A lone phenylalanine sits among the largely polar loops that form this site on the target, the dinitrogenase iron-molybdenum cofactor biosynthesis protein from Heliorestis. All structures and binding effects here, however plausible, are computed predictions rather than measurements.

The target sequence, possibly one domain of the protein, is: MIRVAVASSDGKVVNQHFGRAKQFLIFEIVEDHFQFLEIRYTSPACTGQDHREGQMSQTIEMLADCRAVFVSQIGPGASEKLLAKGIVPYRIANFIEEAIKEWMVIEGLSFD

The starting design, a helical minibinder of 87 residues, is: MNKYIEEILNGGEYDDGYDALMTIYIVYKEAGDIKEFYEVLKLYLEKHKVKRSVAEEFIEDLEEFGESEEYLEKIAEIAKEYVEDDQ

Here is the predicted structure of the unmutated complex.
């Protein structure tokens, strides 16, 4: 079962920096399609000038069952930590549906 | 005007403006209507007080996405007039 996470404040577009995200939408890949699974809520690791190391680790653990995470931006520290957990971060600013479709093509999970 | 953008301009559920700016960019990037993007960007910034640091972060992210210097300069020109100084 392949899952991906999307940082979105409104459920339509990938519009959140990883450290600012308050929620992630989880999708499951089913054959050559995907479907919404659930929303997972978190506290932002970066709020203005504040940086909370423990919060970032908790967010990453919350996404441990995901193969990829889609964000508009991510810092190198968070990116390295996600990769160490086997979660590939993708920086993309697009509609959620289009971002997942494009990713599925790149991964060879879609014929069209 | 796109209904989704109308909701953003009228103060939807956006906290610090970064996600709103990114959303506006995404909608008009897909539409390919740069003129309308500039107009909507100006309207949003006039109505919502966005910190200069937030607008600069948005512009920096667009640069990393590979947007042209001309496009980035125009966005920065609009933002400079309307953003709140946080010095």
């Amino acid at each position: 079962m392949i899952r991906v996470a999307v940082a979105s404040s409104d459920g339509k577009v990938v519009n959140q920096h990883f450290g600012r995200a308050k929620q992630f939408l989880i999708f499951e890949i089913v054959e050559d399609h995907f479907q919404f699974l659930e929303i997972r809520y978190t506290s932002p690791a970066c709020t203005g000038q504040d940086h909370r190391e423990g919060q970032m680790s908790q967010t990453i653990e919350m996404l441990a069952d995901c193969r990829a995470v889609f964000v508009s931006q991510i810092g190198p520290g968070a990116s390295e930590k996600l990769l160490a957990k086997g979660i590939v971060p993708y920086r993309i600013a697009n509609f959620i549906e289009e971002a997942i479709k494009e990713w599925m093509v790149i991964e060879g999970l879609s014929f069209d | 005007m796109n209904k989704y953008i109308e909701e953003i301009l009228n103060g939807g559920e956006y906290d610090d403006g970064y996600d709103a700016l990114m959303t506006i960019y995404i909608v008009y990037k897909e539409a390919g209507d740069i003129k309308e993007f500039y107009e909507v960007l100006k309207l949003y910034l006039e109505k919502h007080k966005v910190k200069r640091s937030v607008a600069e972060e948005f512009i920096e992210d667009l640069e990393e996405f590979g947007e042209s210097e001309e496009y980035l300069e125009k966005i920065a020109e609009i933002a400079k007039e309307y953003v709140e100084d946080d010095q």

The binder's second helix lies across target Val13, Asn15 and the loop from Ala93 to Phe95, while its fourth helix meets target Ser72, Gln73 and Arg91. Every substitution is in the binder. Each mutant is built on and compared with the reference, meaning the best design so far.

Problem: A binder at least as good as the reference is needed. Is the Y18M, F65E mutant predicted to clear that bar?

Solution: No, it falls far short, and the model cannot place it confidently. In the reference, binder Tyr18 hydrogen-bonds to target Ser72, and binder Phe65 rests against target Ser72 and Ala93. Putting a charge in that ring's place is plausibly costly, though the two effects cannot be separated.

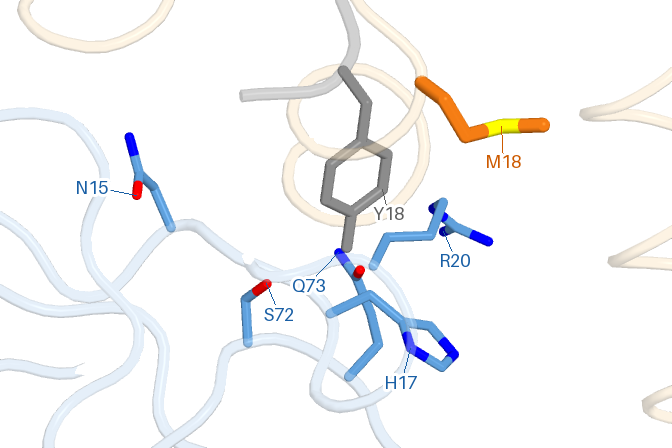
Y18M near target His17, Ser72 and Gln73, with the old side chain gray, the new one orange and target residues blue. Each close-up shows one of several predicted models, with close polar atoms joined by dashes; the discussion ignores those that don't recur across predictions.

Problem: What is D19Y likely to do to binding?

Solution: Likely diminish it greatly. Asp19, in the binder's second helix, hydrogen-bonds to target Ser9 and Gln16. Tyrosine lies against target Ser9 and Asn15 without those bonds, and binder Asp15 loses its salt bridge to target Lys22. This polar spot seems to suit a small hydrogen-bond acceptor better than a bulky ring.

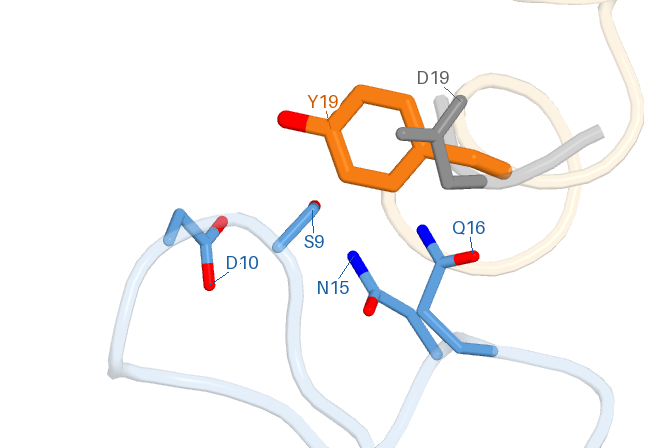
D19Y beside target Ser9, Asn15 and Gln16.

Problem: Would swapping the reference for the E64F mutant be expected to improve binding?

Solution: Yes, a predicted improvement. Glu64, in the binder's fourth helix, hydrogen-bonds to target Gln73 and pairs with target Arg91. Phenylalanine instead packs against that arginine, whose flat, charged end can suit an aromatic ring. Binder Asp61 takes over the salt bridge, and binder Phe65 gains contact with target Ile92, so packing appears to grow while the charge stays paired. E64F is carried forward.

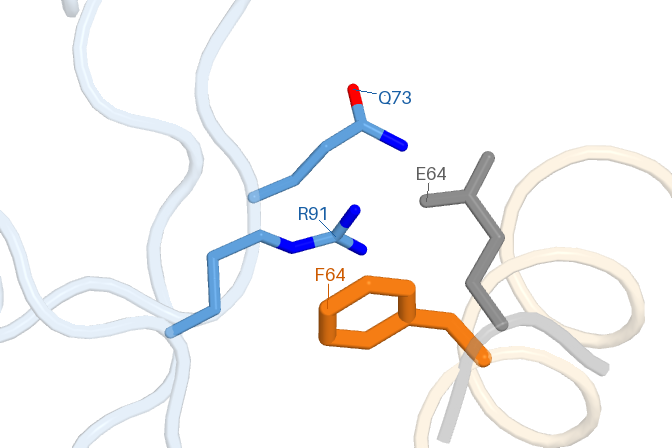
E64F beside target Gln73 and Arg91.

Problem: State how I26A, F64S and F65I together alter the modelled interaction.

Solution: It is greatly diminished. Binder Ile26 fits among target Val13, Ala93, Asn94 and Phe95, whereas alanine no longer reaches Ala93 or Phe95. Binder Ser64 trades packing on target Arg91 for a hydrogen bond to target Gln73, and binder Ile65 touches only target Ala93. Lost nonpolar contact is the likely cause, but no single substitution can be blamed.

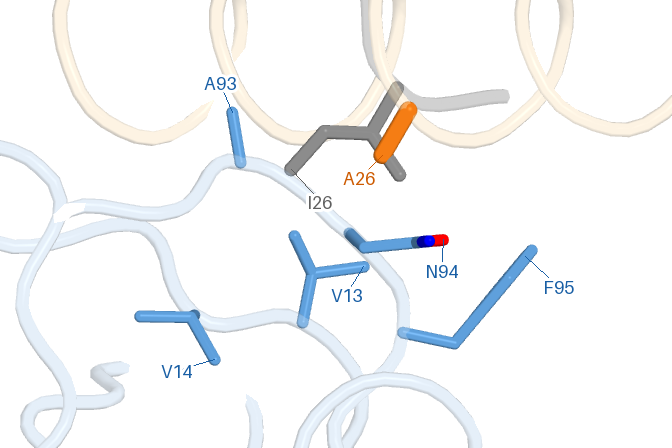
I26A among target Val13, Ala93, Asn94 and Phe95.

Problem: Tag the predicted binding of the Y4E, D61Y mutant as better, worse or a tie.

Solution: Worse by a wide margin, with no dependable bound arrangement. Tyr4, in the binder's first helix, normally hydrogen-bonds to target Asp10, which glutamate could repel. Binder Asp61 bonds to target Gln73 and Arg91, and tyrosine cannot supply its charge. Either loss could matter.

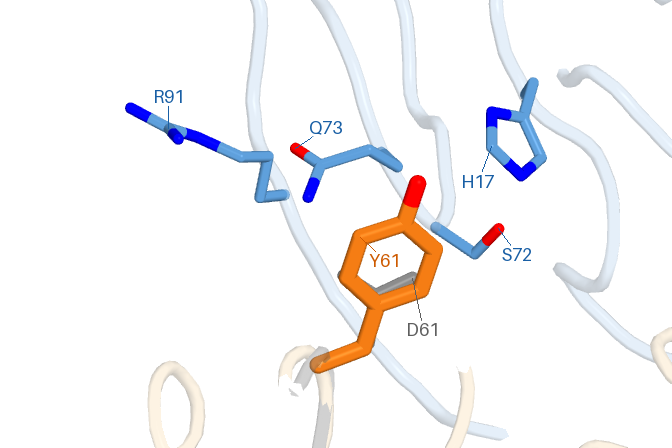
D61Y near target His17, Gln73 and Arg91.

Problem: Predict the direction in which I26W with F65L shifts affinity.

Solution: Downward; affinity likely drops sharply, and the model settles on no clear binding position. Tryptophan may be too large for the space binder Ile26 fills between target Val13 and Phe95. Leucine lacks the flat face that binder Phe65 presents to target Arg91, Ile92 and Ala93. The separate costs are unknown.

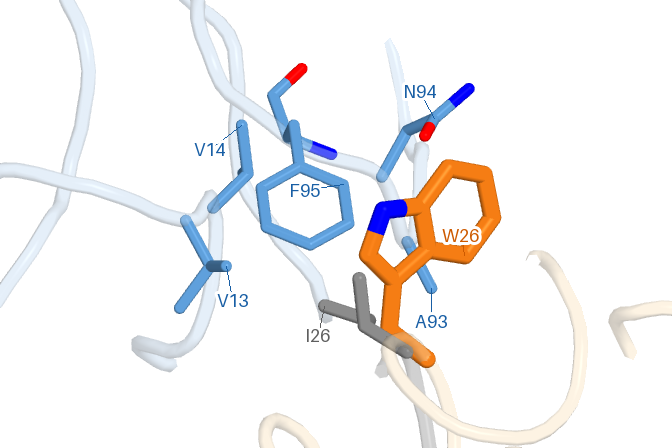
I26W laid onto the earlier design's pose, near target Val13, Ala93 and Phe95.

Problem: Is the E57R, F65Y mutant predicted to at least match the reference?

Solution: No, it falls short. Glu57, in the binder's fourth helix, forms a salt bridge with target Arg20, so the substitution sets positive against positive. Binder Tyr65 keeps contact with target Ile92 and Ala93 and hydrogen-bonds to the target Ser72 backbone, but binder Asp61 loses its bridge to target Arg91. Repulsion is a plausible contributor, although the added hydroxyl may share the blame.

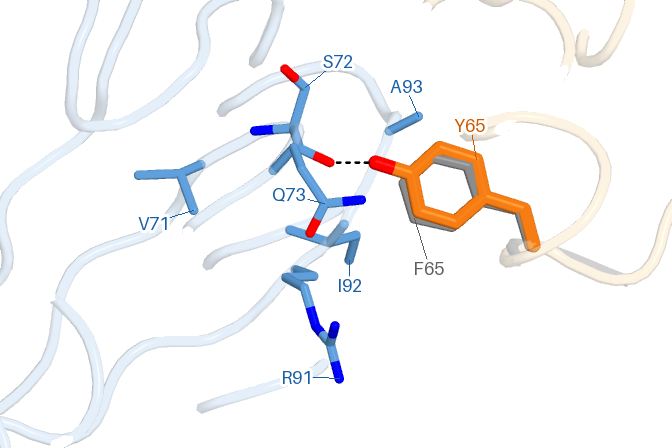
F65Y among target Ser72, Arg91, Ile92 and Ala93.

Problem: What are E30K, E36K and E63K together likely to do to binding?

Solution: Likely enhance it. Lys30, in the binder's second helix, still lies against target Phe95 and adds a salt bridge to target Glu98, although binder Lys29 loses its hydrogen bond to the target Ala93 backbone. Binder positions 36 and 63 make no lasting contact before or after. The new bridge may help, as may the shift in overall charge. All three substitutions are carried forward.

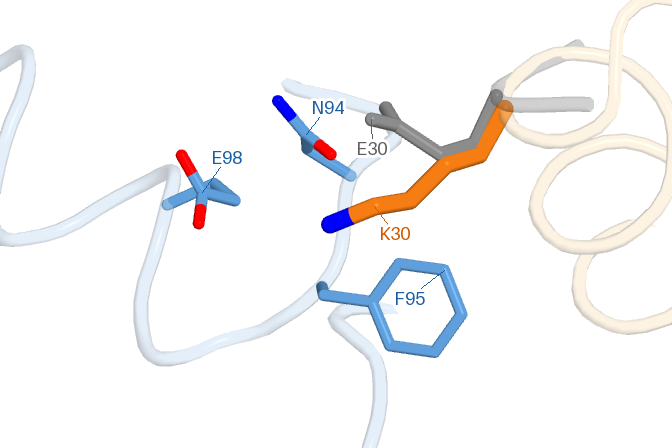
E30K beside target Phe95 and Glu98.

Problem: Would swapping the reference for the I26L, F64L mutant be expected to improve binding?

Solution: No, a large predicted setback, with no reliable placement on the target. Leucine branches differently from binder Ile26 and may fit poorly between target Val13 and Phe95. At binder position 64, it removes the ring from target Arg91. Being hydrophobic is apparently not enough in at least one of these places.

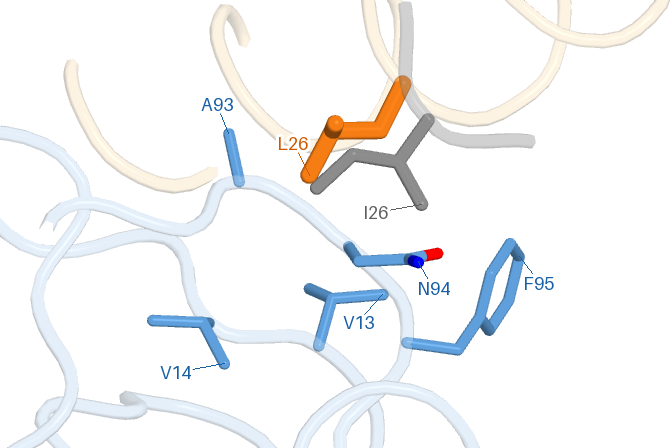
I26L near target Val13, Ala93 and Phe95.

Problem: State how T23S alters the modelled interaction.

Solution: It leaves the strength essentially unaltered. Thr23, in the binder's second helix, touches target Val13 and hydrogen-bonds to target Asn15. Serine, a methyl group smaller, gives up the valine contact but bonds to both target Asp10 and Asn15. Binder Asp19 gains a backbone bond to target Asn15, while binder Tyr25 leaves target Ala93. Gains and losses seem to cancel, and the reference stays.

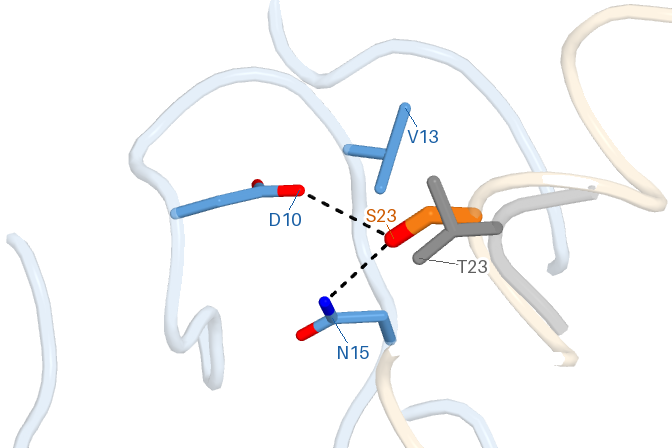
T23S beside target Asp10, Val13 and Asn15.

Problem: Tag the predicted binding of the T23S, A31E mutant as better, worse or a tie.

Solution: Better. Binder Ser23 again bonds to target Asp10 and Asn15, and binder Asp19 gains contacts with target Ser9, Asn15 and Gln16. Since T23S alone ties, A31E appears to contribute, perhaps only in combination. Binder position 31 has no stable target contact with either side chain, so the reason is unclear. Both substitutions are carried forward.

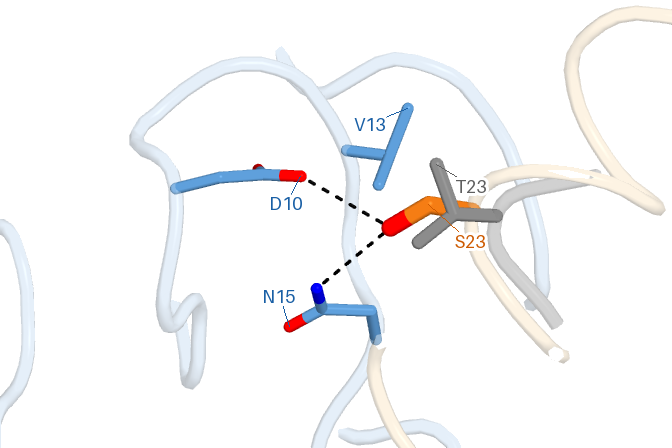
T23S with target Asp10, Val13 and Asn15 around it.

Problem: Predict the direction in which Y4E with Q87N shifts affinity.

Solution: Downward; affinity likely drops. Binder Tyr4 hydrogen-bonds to target Asp10 and packs against it and target Lys12, whereas glutamate only grazes the lysine. Binder Glu7 gains a salt bridge to that lysine, apparently too little compensation. Position 87, at the binder's tail, stays clear of the target, making the lost tyrosine the likelier, though unproven, cause.

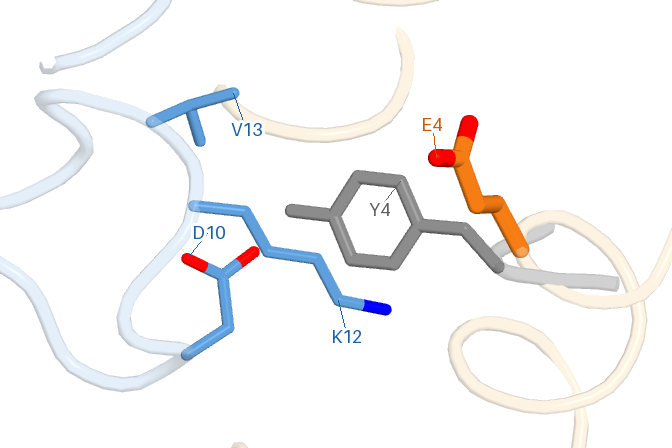
Y4E near target Asp10, Lys12 and Val13.

Problem: Is the D15Q, F65I mutant predicted to at least match the reference?

Solution: No, it falls far short. Asp15, in a binder loop, pairs with target Lys22; neutral glutamine keeps the contact without the salt bridge. Binder Ile65 only brushes target Ala93, where phenylalanine also covers target Ser72, Arg91 and Ile92. Binder Asp61 loses its bonds to target Gln73 and Arg91 as well. Both substitutions remove contacts, so both are suspects.

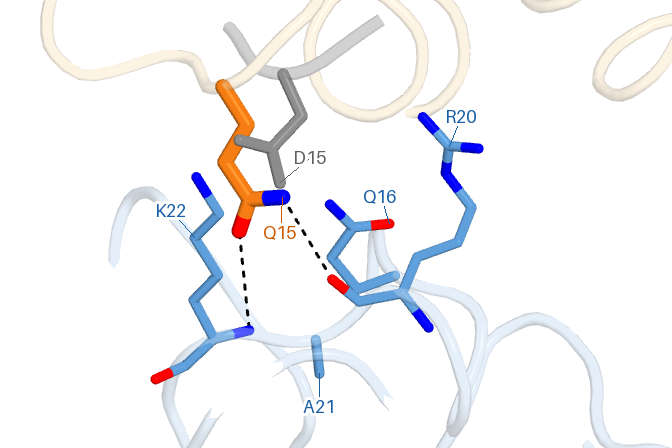
D15Q near target Arg20 and Lys22.

Problem: What are Y18G and Y71F together likely to do to binding?

Solution: Likely enhance it. Glycine gives up binder Tyr18's contact with target Gln16 and its hydrogen bond to target Ser72. Position 71, in the binder's fifth helix, has no persistent target contact either way. Elsewhere, binder Met1 reaches target Phe95, and binder Lys29 regains the target Ala93 backbone. The binder may settle differently, but the contacts do not clearly explain the gain. Both substitutions are carried forward, and the dispensable tyrosine makes F65E the stronger suspect in the first mutant.

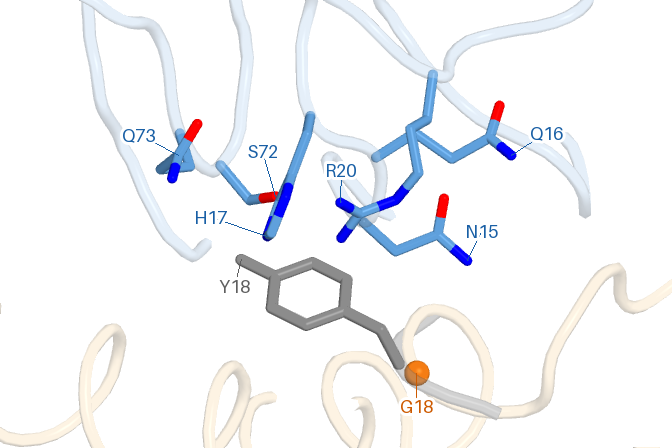
Y18G near target Gln16, Ser72 and Gln73.

Problem: Would swapping the reference for the K30M mutant be expected to improve binding?

Solution: No, it is predicted to be a lateral change. In this reference, binder Lys30 rests on target Phe95 without a steady bridge to target Glu98, and methionine does the same. A long side chain seems sufficient here, with or without a positive charge. The reference stays.

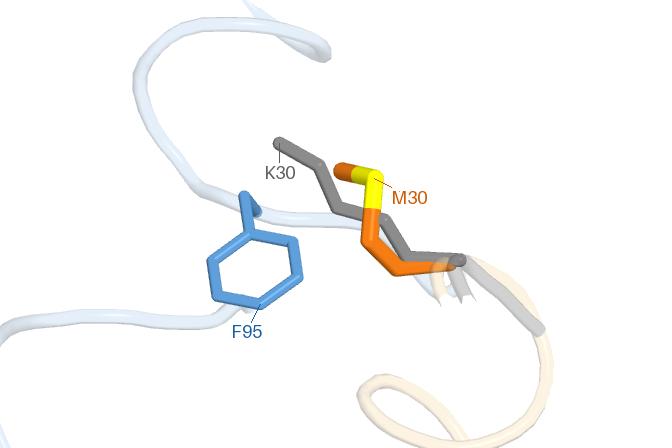
K30M beside target Phe95.

Problem: State how I26Q alters the modelled interaction.

Solution: It is greatly diminished, and no convincing complex emerges. Glutamine brings a polar amide to the spot where binder Ile26 nestles among target Val13, Ala93, Asn94 and Phe95, probably a poor match for that mostly nonpolar surface. As a lone substitution, it shows directly how sensitive this position is.

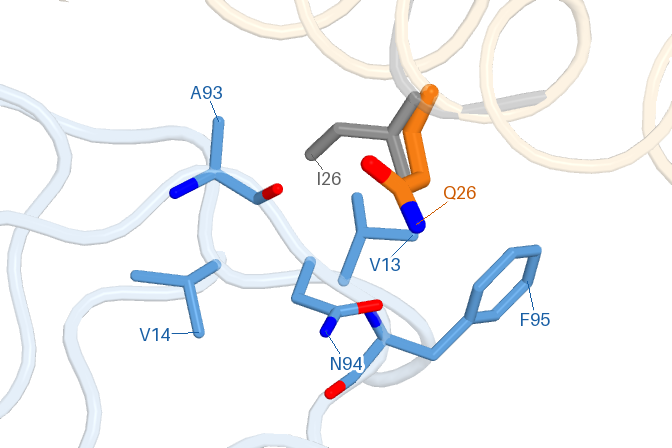
I26Q laid onto the earlier design's pose, near target Val13, Ala93 and Phe95.

The best design overall carries Y18G, T23S, E30K, A31E, E36K, E63K, E64F and Y71F. It is predicted to bind far better than the start, with a confidently modelled interface.

Its sequence is: MNKYIEEILNGGEYDDGGDALMSIYIVYKKEGDIKKFYEVLKLYLEKHKVKRSVAEEFIEDLKFFGESEEFLEKIAEIAKEYVEDDQ

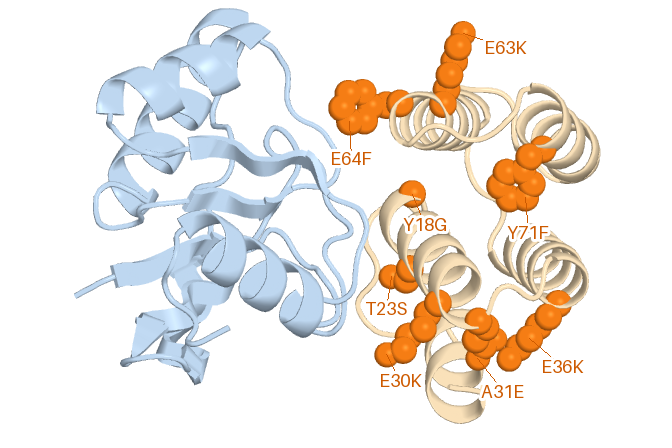
The final complex, with the target pale blue, the binder pale orange and side chains that differ from the start as orange spheres.

For this target, the predictions favor isoleucine at binder position 26, between target Val13 and Phe95, and phenylalanines at binder positions 64 and 65, against target Arg91 and the surface beside it. Every mutant replacing binder Ile26 or Phe65 fares worse, although Phe65 is never changed alone.

Around this packing, they favor binder Asp19 at target Ser9 and Asn15, binder Tyr4 at target Asp10, and a small hydroxyl side chain at binder position 23. Mutants that remove the acids at binder positions 15, 57 and 61, which face target Lys22, Arg20 and Arg91, all lose ground, though always with a second substitution present. Binder position 30 accepts lysine or methionine against target Phe95, and position 18 can do without a side chain.

The predictions argue against a bulky ring at binder position 19, a polar or reshaped side chain at 26, the loss of the rings at 4, 64 and 65, and a positive charge facing target Arg20.